Substitutions in a nanobody designed against toxin YoeB

The target was toxin YoeB: MSERKLAWTDEAWKDYIYWQSQDKKTLKRINKLIKETKSLPFEGIGKPEPLKENLSGFWSRRIDDTNRLVYAVDDDYLTIISCRYHYQL

The starting nanobody, numbered sequentially along its chain, was: QVQLQESGGGLVQPGGSLRLSCAASGFISSFALLSWVRQAPGEGREWVSYINLYNGKTYYADSVKGRFTIARDNVKNTLYLLMDSLKSDDTAVYYCARVYVGSLDLGSDDGLGVWGQGTQVTVSS

This is the structural model for those sequences.
């Protein structure tokens, strides 16, 4: 099987559209993170880490000081959960 | 859009039991985090319990662990909070929420999920 398909939750899509109108540099960073995550879901740029506690099962990569890319990976899909703000447990 | 409605609150004696229900209208993603939160008069909001719909795991605040149980009925699209061994300290308005994963800050604005109107639980003899 080639690369995983890309999917978005409604919330993640709203975040992505926000960045298109607000900050193109942040959007480019998100695109770079997504591209790398599709081929290397648990390694690479943005210091990927597994989330814990109530967010267990999701992973995070750093967009910048304020924002994180939160995602889930299975055999078929890379699903973007959010790409704005920083989660707290 | 998703709307949440809590029910099942009421007056109960210490040591009693109650089951709260949260009916959801609209779609709840299998990637959602659902929660019960409570607020006593003059106090801040306190997380009571979470359920992660992606992996089915549940989490509880230390103050309710062993007494409260969170559960989901996917067919009825309903979230429950089963409360046993109730104490006067459990008196509060209880809210259910679909929490936005991007931010778990309990402020009233951006980054929060969808919240219900709340249901009052009063534990008094």
């Amino acid at each position: 099987m080639s690369e995983r398909k890309l999917a978005w939750t409604d919330e993640a899509w709203k975040d992505y559209i926000y960045w298109q109108s607000q900050d193109k540099k942040t959007l480019k960073r998100i695109n770079k993170l997504i591209k790398e995550t599709k081929s290397l879901p648990f390694e690479g740029i943005g210091k990927p880490e597994p989330l814990k506690e109530n967010l267990s099962g999701f992973w995070s990569r750093r967009i910048d000081d304020t924002n994180r890319l939160v995602y889930a990976v299975d055999d078929d899909y890379l699903t973007i959960i959010s790409c704005r703000y920083h989660y707290q447990l | 859009q998703v709307q949440l409605q809590e029910s099942g609150g009421g007056l109960v004696q210490p040591g009693g039991s109650l089951r709260l229900s949260c009916a959801a209208s609209g779609f709840i993603s299998s990637f959602a985090l659902l929660s019960w939160v409570r607020q006593a008069p003059g106090e801040g909001r306190e997380w009571v319990s979470y359920i992660n719909l992606y992996n089915g795991k549940t989490y509880y605040a230390d103050s309710v662990k062993g007494r409260f149980t969170i559960a989901r009925d996917n067919v009825k699209n309903t979230l429950y909070l089963l409360m046993d061994s109730l104490k006067s300290d459990d008196t509060a308005v209880y809210y259910c929420a679909r929490v936005y994963v991007g931010s778990l800050d309990l402020g009233s604005d951006d980054g929060l999920g969808v919240w219900g109107q709340g249901t009052q639980v009063t534990v008094s003899s």

All the structures and binding effects described here were predicted by computation, and none was measured.

The first candidate combined N55V in CDR2 with S103Y in CDR3, and versus the starting design it was predicted to bind better. The binder's N55 had hydrogen-bonded to the backbone of target S56, whereas valine packed against that residue. S103 had only grazed target Y85 and H86, and the larger tyrosine rested against Y85. Both changes traded a small polar group for packing surface, which may explain the gain, though neither could be credited alone. This candidate became the parent, the design on which further substitutions were made.

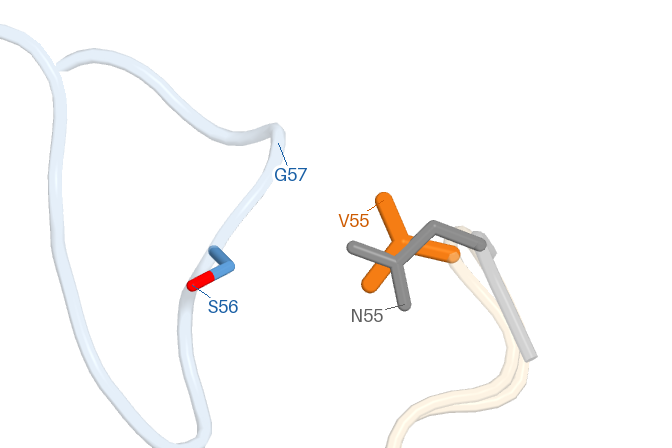
N55V is shown beside target S56 and G57, with the old side chain in gray, the new one in orange and target residues in blue. Here and below, any dashes link polar atoms that lie close in one sampled model; a bond that most other predictions lack is treated as absent in the text.

When V99I and G102A went into CDR3, predicted affinity fell sharply, and the complex could not be modelled reliably. The parent's V99 had made no consistent contact with the target, while G102 lay lightly against target S82 and the stretch from R84 to Y87. Even a methyl group may have been too much where the chains ran so close, although the isoleucine could also have disturbed the loop. Neither substitution was kept.

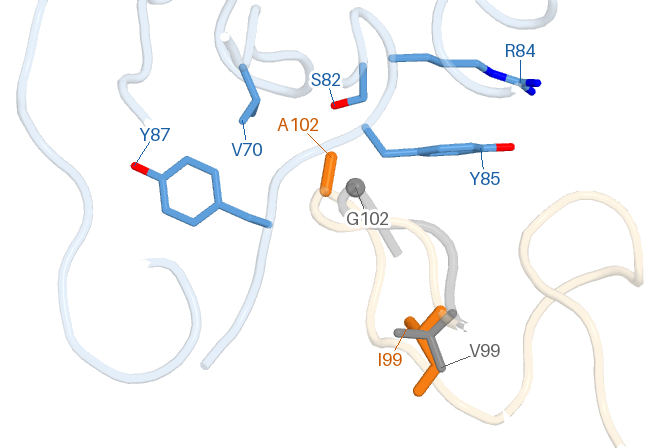
G102A and V99I are shown with target V70, S82, R84, Y85 and Y87.

Judged against the parent, Y54D with R98N gave greatly diminished predicted binding and no dependable pose. Y54 in CDR2 had packed against target G57, F58 and A72, and R98 in CDR3 had formed a salt bridge with E11 on a target helix. Aspartate is a poor replacement for a ring on a largely nonpolar patch, and asparagine has no charge to offer a glutamate. Either loss could have been responsible, and the parent stayed.

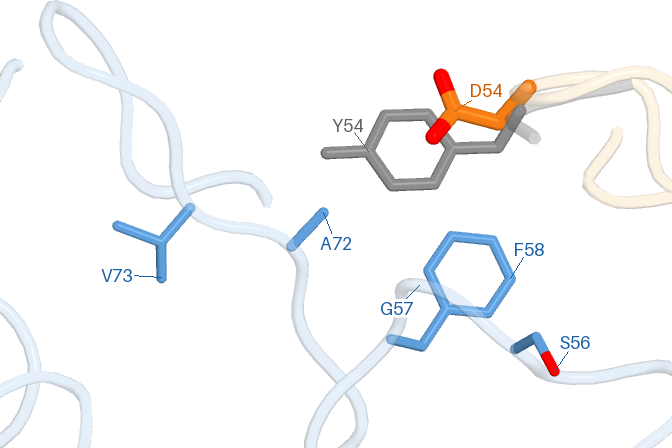
Y54D is laid onto the parent's pose, near target S56, G57, F58, A72 and V73.

For the Y59A variant, the modelled interface was weaker than the parent's. This CDR2 tyrosine had lain against target E53 and N54 and hydrogen-bonded to the E53 backbone, and alanine kept no lasting hold on either residue. The binder's K57 picked up a bond to that same backbone, while its Y100 lost contact with target Y85. A replacement hydrogen bond apparently did not make up for the lost packing, so the tyrosine was retained.

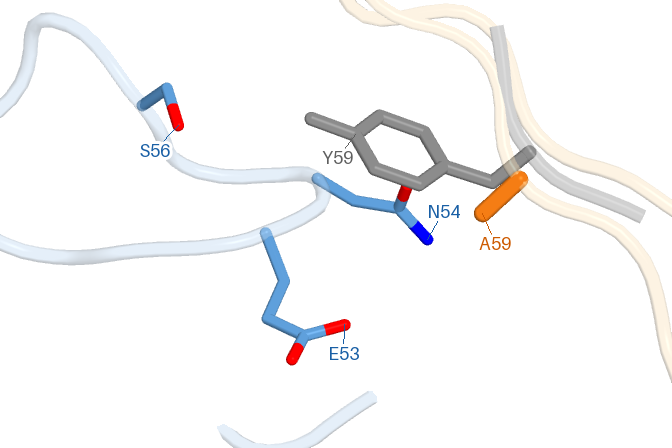
Y59A is shown with target E53, N54 and S56.

Next came G102L, predicted to be far looser than the parent. The CDR3 glycine had skimmed target S82 and the R84 to Y87 segment, and with leucine there the binder could not be placed with any certainty. Because this substitution stood alone, the loss belonged to position 102. The simplest inference was that a large side chain had no room, or that the loop needed a backbone conformation more accessible to glycine. The candidate was dropped.

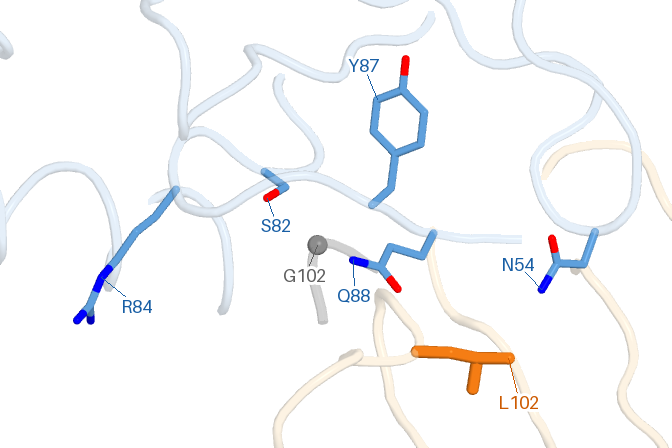
G102L is laid onto the parent's pose, among target N54, S82, R84, Y87 and Q88.

Versus the parent, V55T with V101L was predicted to bind worse. The binder's V55 had packed against target S56, and its V101 against I81 on a target strand. Threonine keeps valine's shape but adds a hydroxyl, while leucine is longer and branches farther from the backbone. Either might have spoiled a close fit, but the candidate's pose was too uncertain to tell. Both valines stayed.

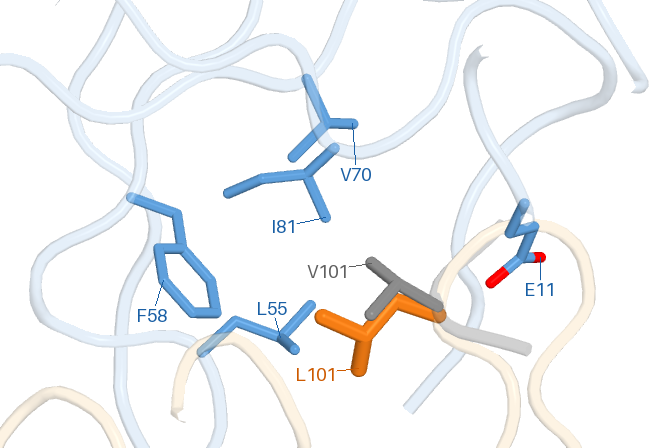
V101L is shown with target E11, L55, F58, V70 and I81.

When N52Y and Y59S were put into CDR2, computed affinity dropped steeply, and no convincing binding mode emerged. N52 had hydrogen-bonded to the backbone of target N54 and S56, a job suited to a compact amide and hard for a tyrosine to do from the same position. Serine at 59 was probably too short to replace the ring's contacts with target E53 and N54. Both changes affected the grip on one target loop, so their effects could not be separated, and both were discarded.

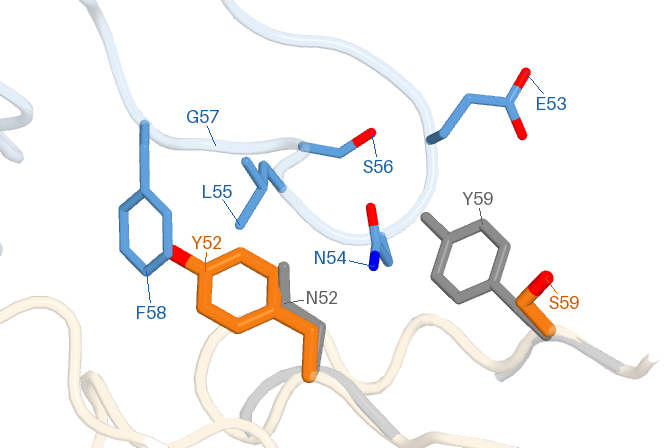
N52Y and Y59S are laid onto the parent's pose, along target residues E53 to F58.

Judged against the parent, Y103L conferred improved predicted binding. Leucine packed against target Y85 as the tyrosine had, so this CDR3 position did not need an aromatic ring. The difference appeared next door, where the binder's G102 regained a backbone-to-backbone hydrogen bond with target H86 that had been present in the starting design. The smaller side chain may have let the loop settle closer while still covering Y85. The candidate, carrying V55 and L103, became the parent.

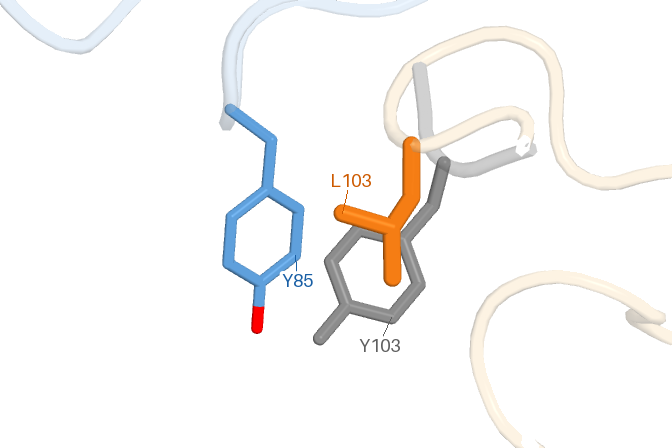
Y103L is shown beside target Y85.

For the variant with L33F and V101P, predicted binding was far worse, and the binder's placement was left unresolved. L33 in CDR1 had contacted target L55, and V101 in CDR3 had sat on the hydrophobic cluster of target L55, V70 and I81. Phenylalanine could have crowded that region, and proline could have bent the backbone just ahead of the closely fitted G102. The pair did not show which mattered more, and neither was carried forward.

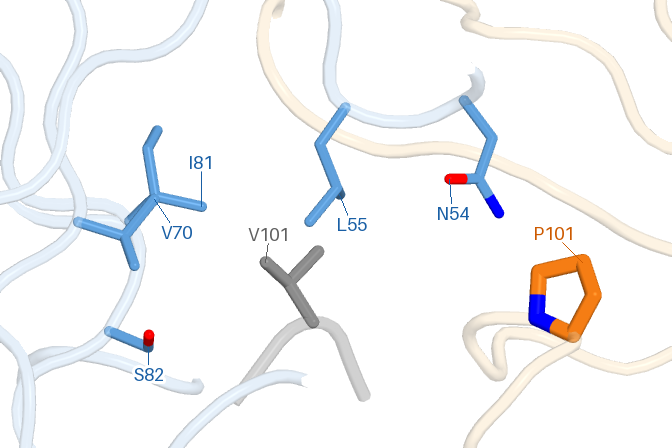
V101P is laid onto the parent's pose, with target N54, L55, V70, I81 and S82.

The next candidate, S30R with A32S in CDR1, was expected to be tighter than the parent. Neither position touched the target consistently before or after, so the contacts did not explain the gain. An effect on loop shape or a longer-range attraction from the added charge was possible but unproven. Both substitutions passed into the new parent.

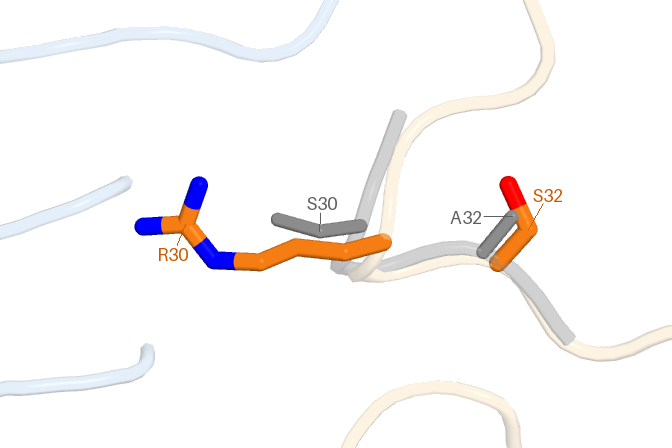
S30R and A32S are shown with no target residue near enough to be drawn.

Versus that parent, V55H was predicted to bind worse. Valine in CDR2 had simply packed against target S56, whereas histidine kept the packing and added hydrogen bonds to the serine's backbone and side chain. Richer contacts therefore did not mean a better design. A polar ring must give up water to make such bonds, and that cost, or the ring's extra bulk, may have outweighed them. Valine was retained.

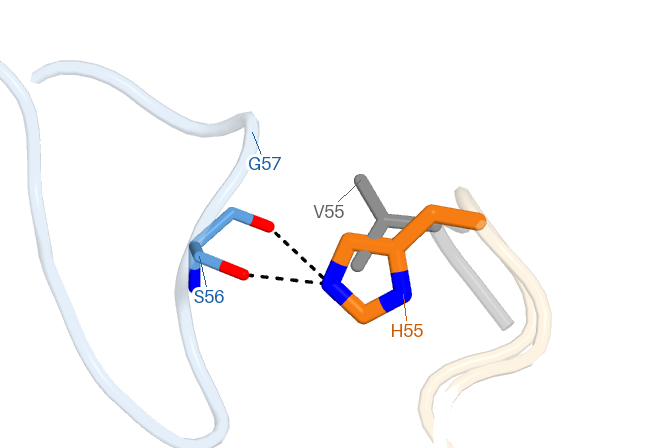
V55H is shown with target S56 and G57.

When V55Y was put in at the same position, predicted affinity fell a long way below the parent's. In place of valine's contact with target S56, there was no trustworthy pose to inspect. Taken with the histidine result, this suggested that the site suited a compact side chain and became less accommodating as the ring grew. The parent was unchanged.

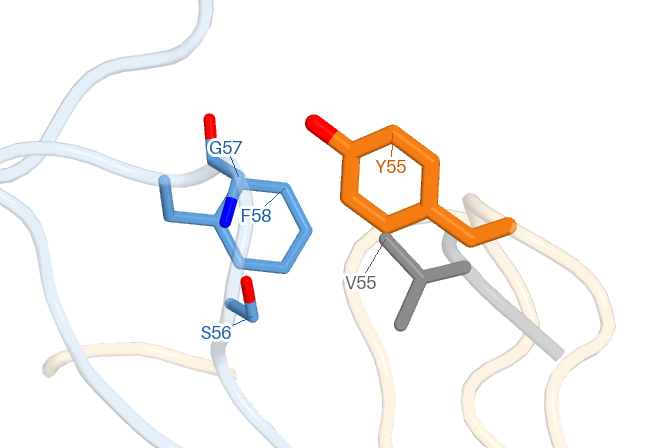
V55Y is shown with target S56, G57 and F58.

Judged against the parent, L33V with G102P gave diminished predicted binding. Valine at binder position 33 touched target N54, just as leucine did in this parent. Proline at 102 packed against target H86 and Y87 but lost glycine's backbone hydrogen bonds to them, and the binder's Y100 gained a contact with target S82. Proline has no amide hydrogen to donate, which made the broken backbone pairing a plausible cause, although L33V was not tested separately. The candidate was set aside.

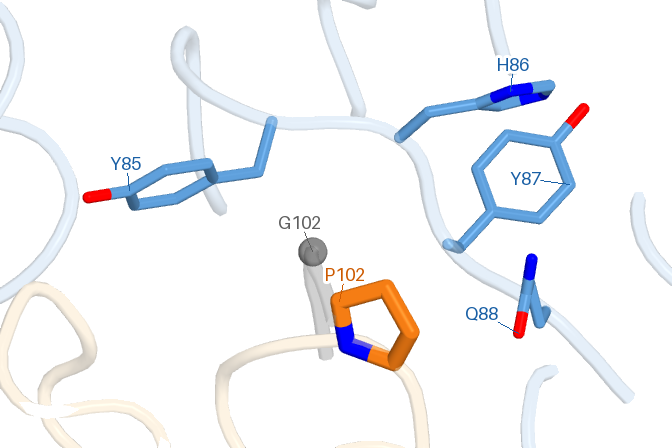
G102P is shown with the old binder laid onto the new pose, beside target Y85, H86, Y87 and Q88.

For the Y100V and G102S variant, the modelled interface was much weaker than the parent's. Y100 in CDR3 had spanned target E11, D15 and Y85 and hydrogen-bonded to D15, whereas valine reached only E11. Serine at 102 found a hydrogen bond to target S82, but the backbone pairing with H86 and Y87 was gone. CDR3 thus seemed to loosen its hold on both the target's helix and its C-terminal segment, and neither change was kept.

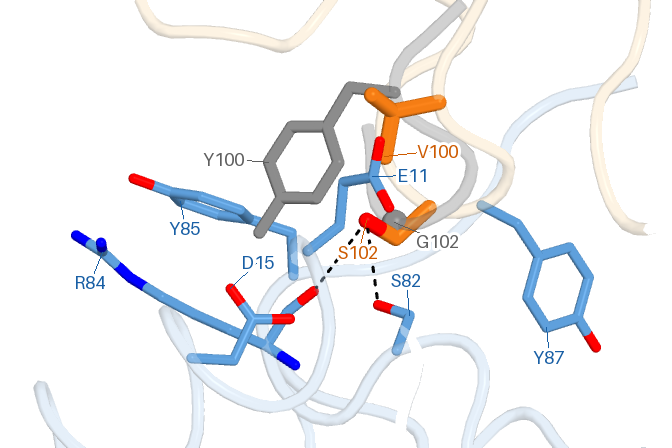
G102S and Y100V are shown with target E11, D15, S82, R84, Y85 and Y87.

Then came N52L with V55H, computed to be far looser than the parent. The binder adopted a different pose. Position 52 left the backbone of target N54 and S56 to pack against T79 and I81, while position 55 left target S56 to contact Y77 and hydrogen-bond to T79. A leucine side chain cannot make asparagine's hydrogen bonds, so CDR2 may have lost an anchor, but histidine had already been unfavorable alone and could have shared the blame. The parent stayed.

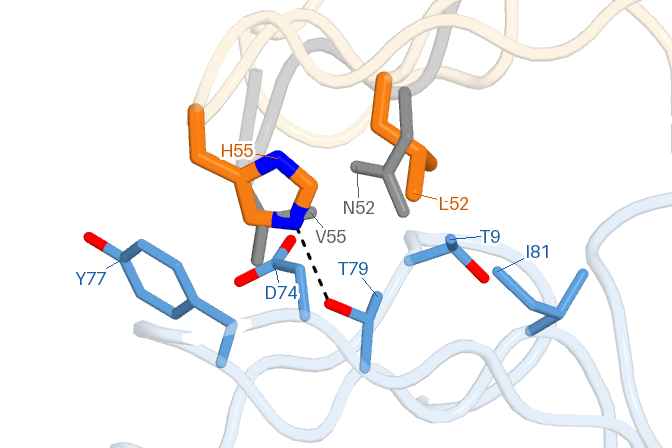
N52L and V55H are shown with the old binder laid onto the new pose, near target T9, D74, Y77, T79 and I81.

Versus the parent, Y54D with R98K was predicted to bind far worse, and it yielded no reliable complex. At stake again were the binder's Y54 ring on target G57, F58 and A72 and its R98 salt bridge to target E11. Keeping a positive charge at 98 did not rescue the pair. That cast suspicion on the aspartate without isolating it, since lysine differs from arginine in reach and bonding geometry. Both substitutions were dropped.

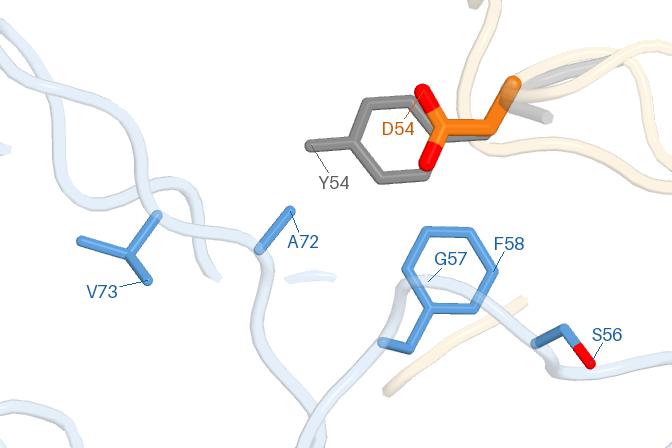
Y54D is laid onto the parent's pose, beside target S56, G57, F58, A72 and V73.

When L104F went into CDR3, predicted affinity rose greatly over the parent's. Leucine had touched only target L55, while phenylalanine packed against N54, L55 and L89 and paired its backbone with that of target Q88. Nearby, the binder's V101 gained contacts with target V70 and S82, and its D105 with Q88, although binder L33 and Y50 came away from target N54. The broad ring appeared to bridge the target's N54 loop and its C-terminal tail, seating CDR3 more fully. This substitution was kept.

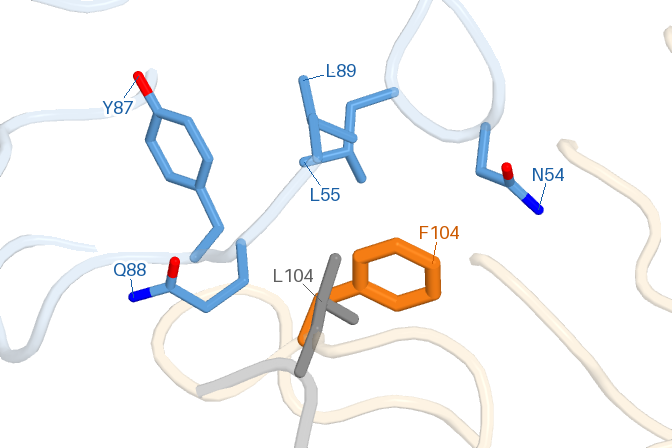
L104F is shown with target N54, L55, Y87, Q88 and L89.

That candidate was the best overall and was predicted to bind far better than the start. It carried S30R, A32S, N55V, S103L and L104F, and its interface was modelled with confidence.

Its sequence was: QVQLQESGGGLVQPGGSLRLSCAASGFISRFSLLSWVRQAPGEGREWVSYINLYVGKTYYADSVKGRFTIARDNVKNTLYLLMDSLKSDDTAVYYCARVYVGLFDLGSDDGLGVWGQGTQVTVSS

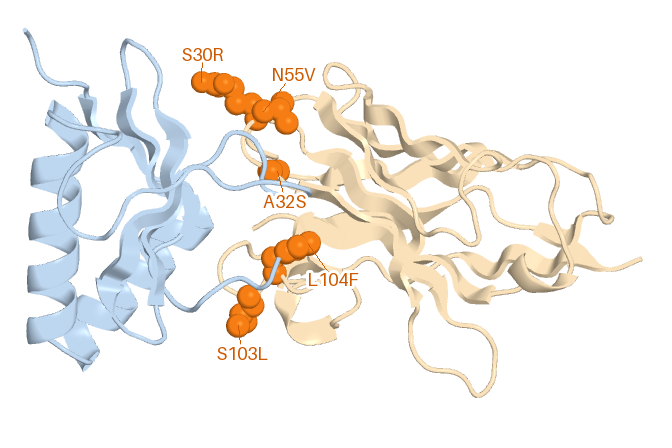
The whole final complex is shown with the target in pale blue, the binder in pale orange and the side chains that differ from the start as orange spheres.

The predictions favored a binder whose CDR3 lay closely along the target's C-terminal segment. That meant glycine at 102, bonding through its backbone to target S82, H86 and Y87, with hydrophobic neighbors: valine at 101 on target L55, V70 and I81, leucine at 103 on Y85, and especially phenylalanine at 104 against N54, L55 and L89. The target's acidic helix was met by binder R98, paired with E11, and by Y100, long enough to hydrogen-bond to D15.

In CDR2 they favored a small amide at 52 to bond to the target's backbone, tyrosines at 54 and 59 to cover the surfaces around target F58 and E53, and a compact valine at 55. In CDR1, F31 lay on target T9, F58, A72, T79 and I81 but was never varied, and R30 formed a salt bridge with target D74 in the final model, though its separate worth was unknown. The clearest things to avoid were replacing the binder's G102, putting a ring at 55 and stripping the ring from 59. Aspartate at 54, larger residues at 52 and changes at 98, 100 or 101 were also disfavored, but only on the evidence of paired substitutions.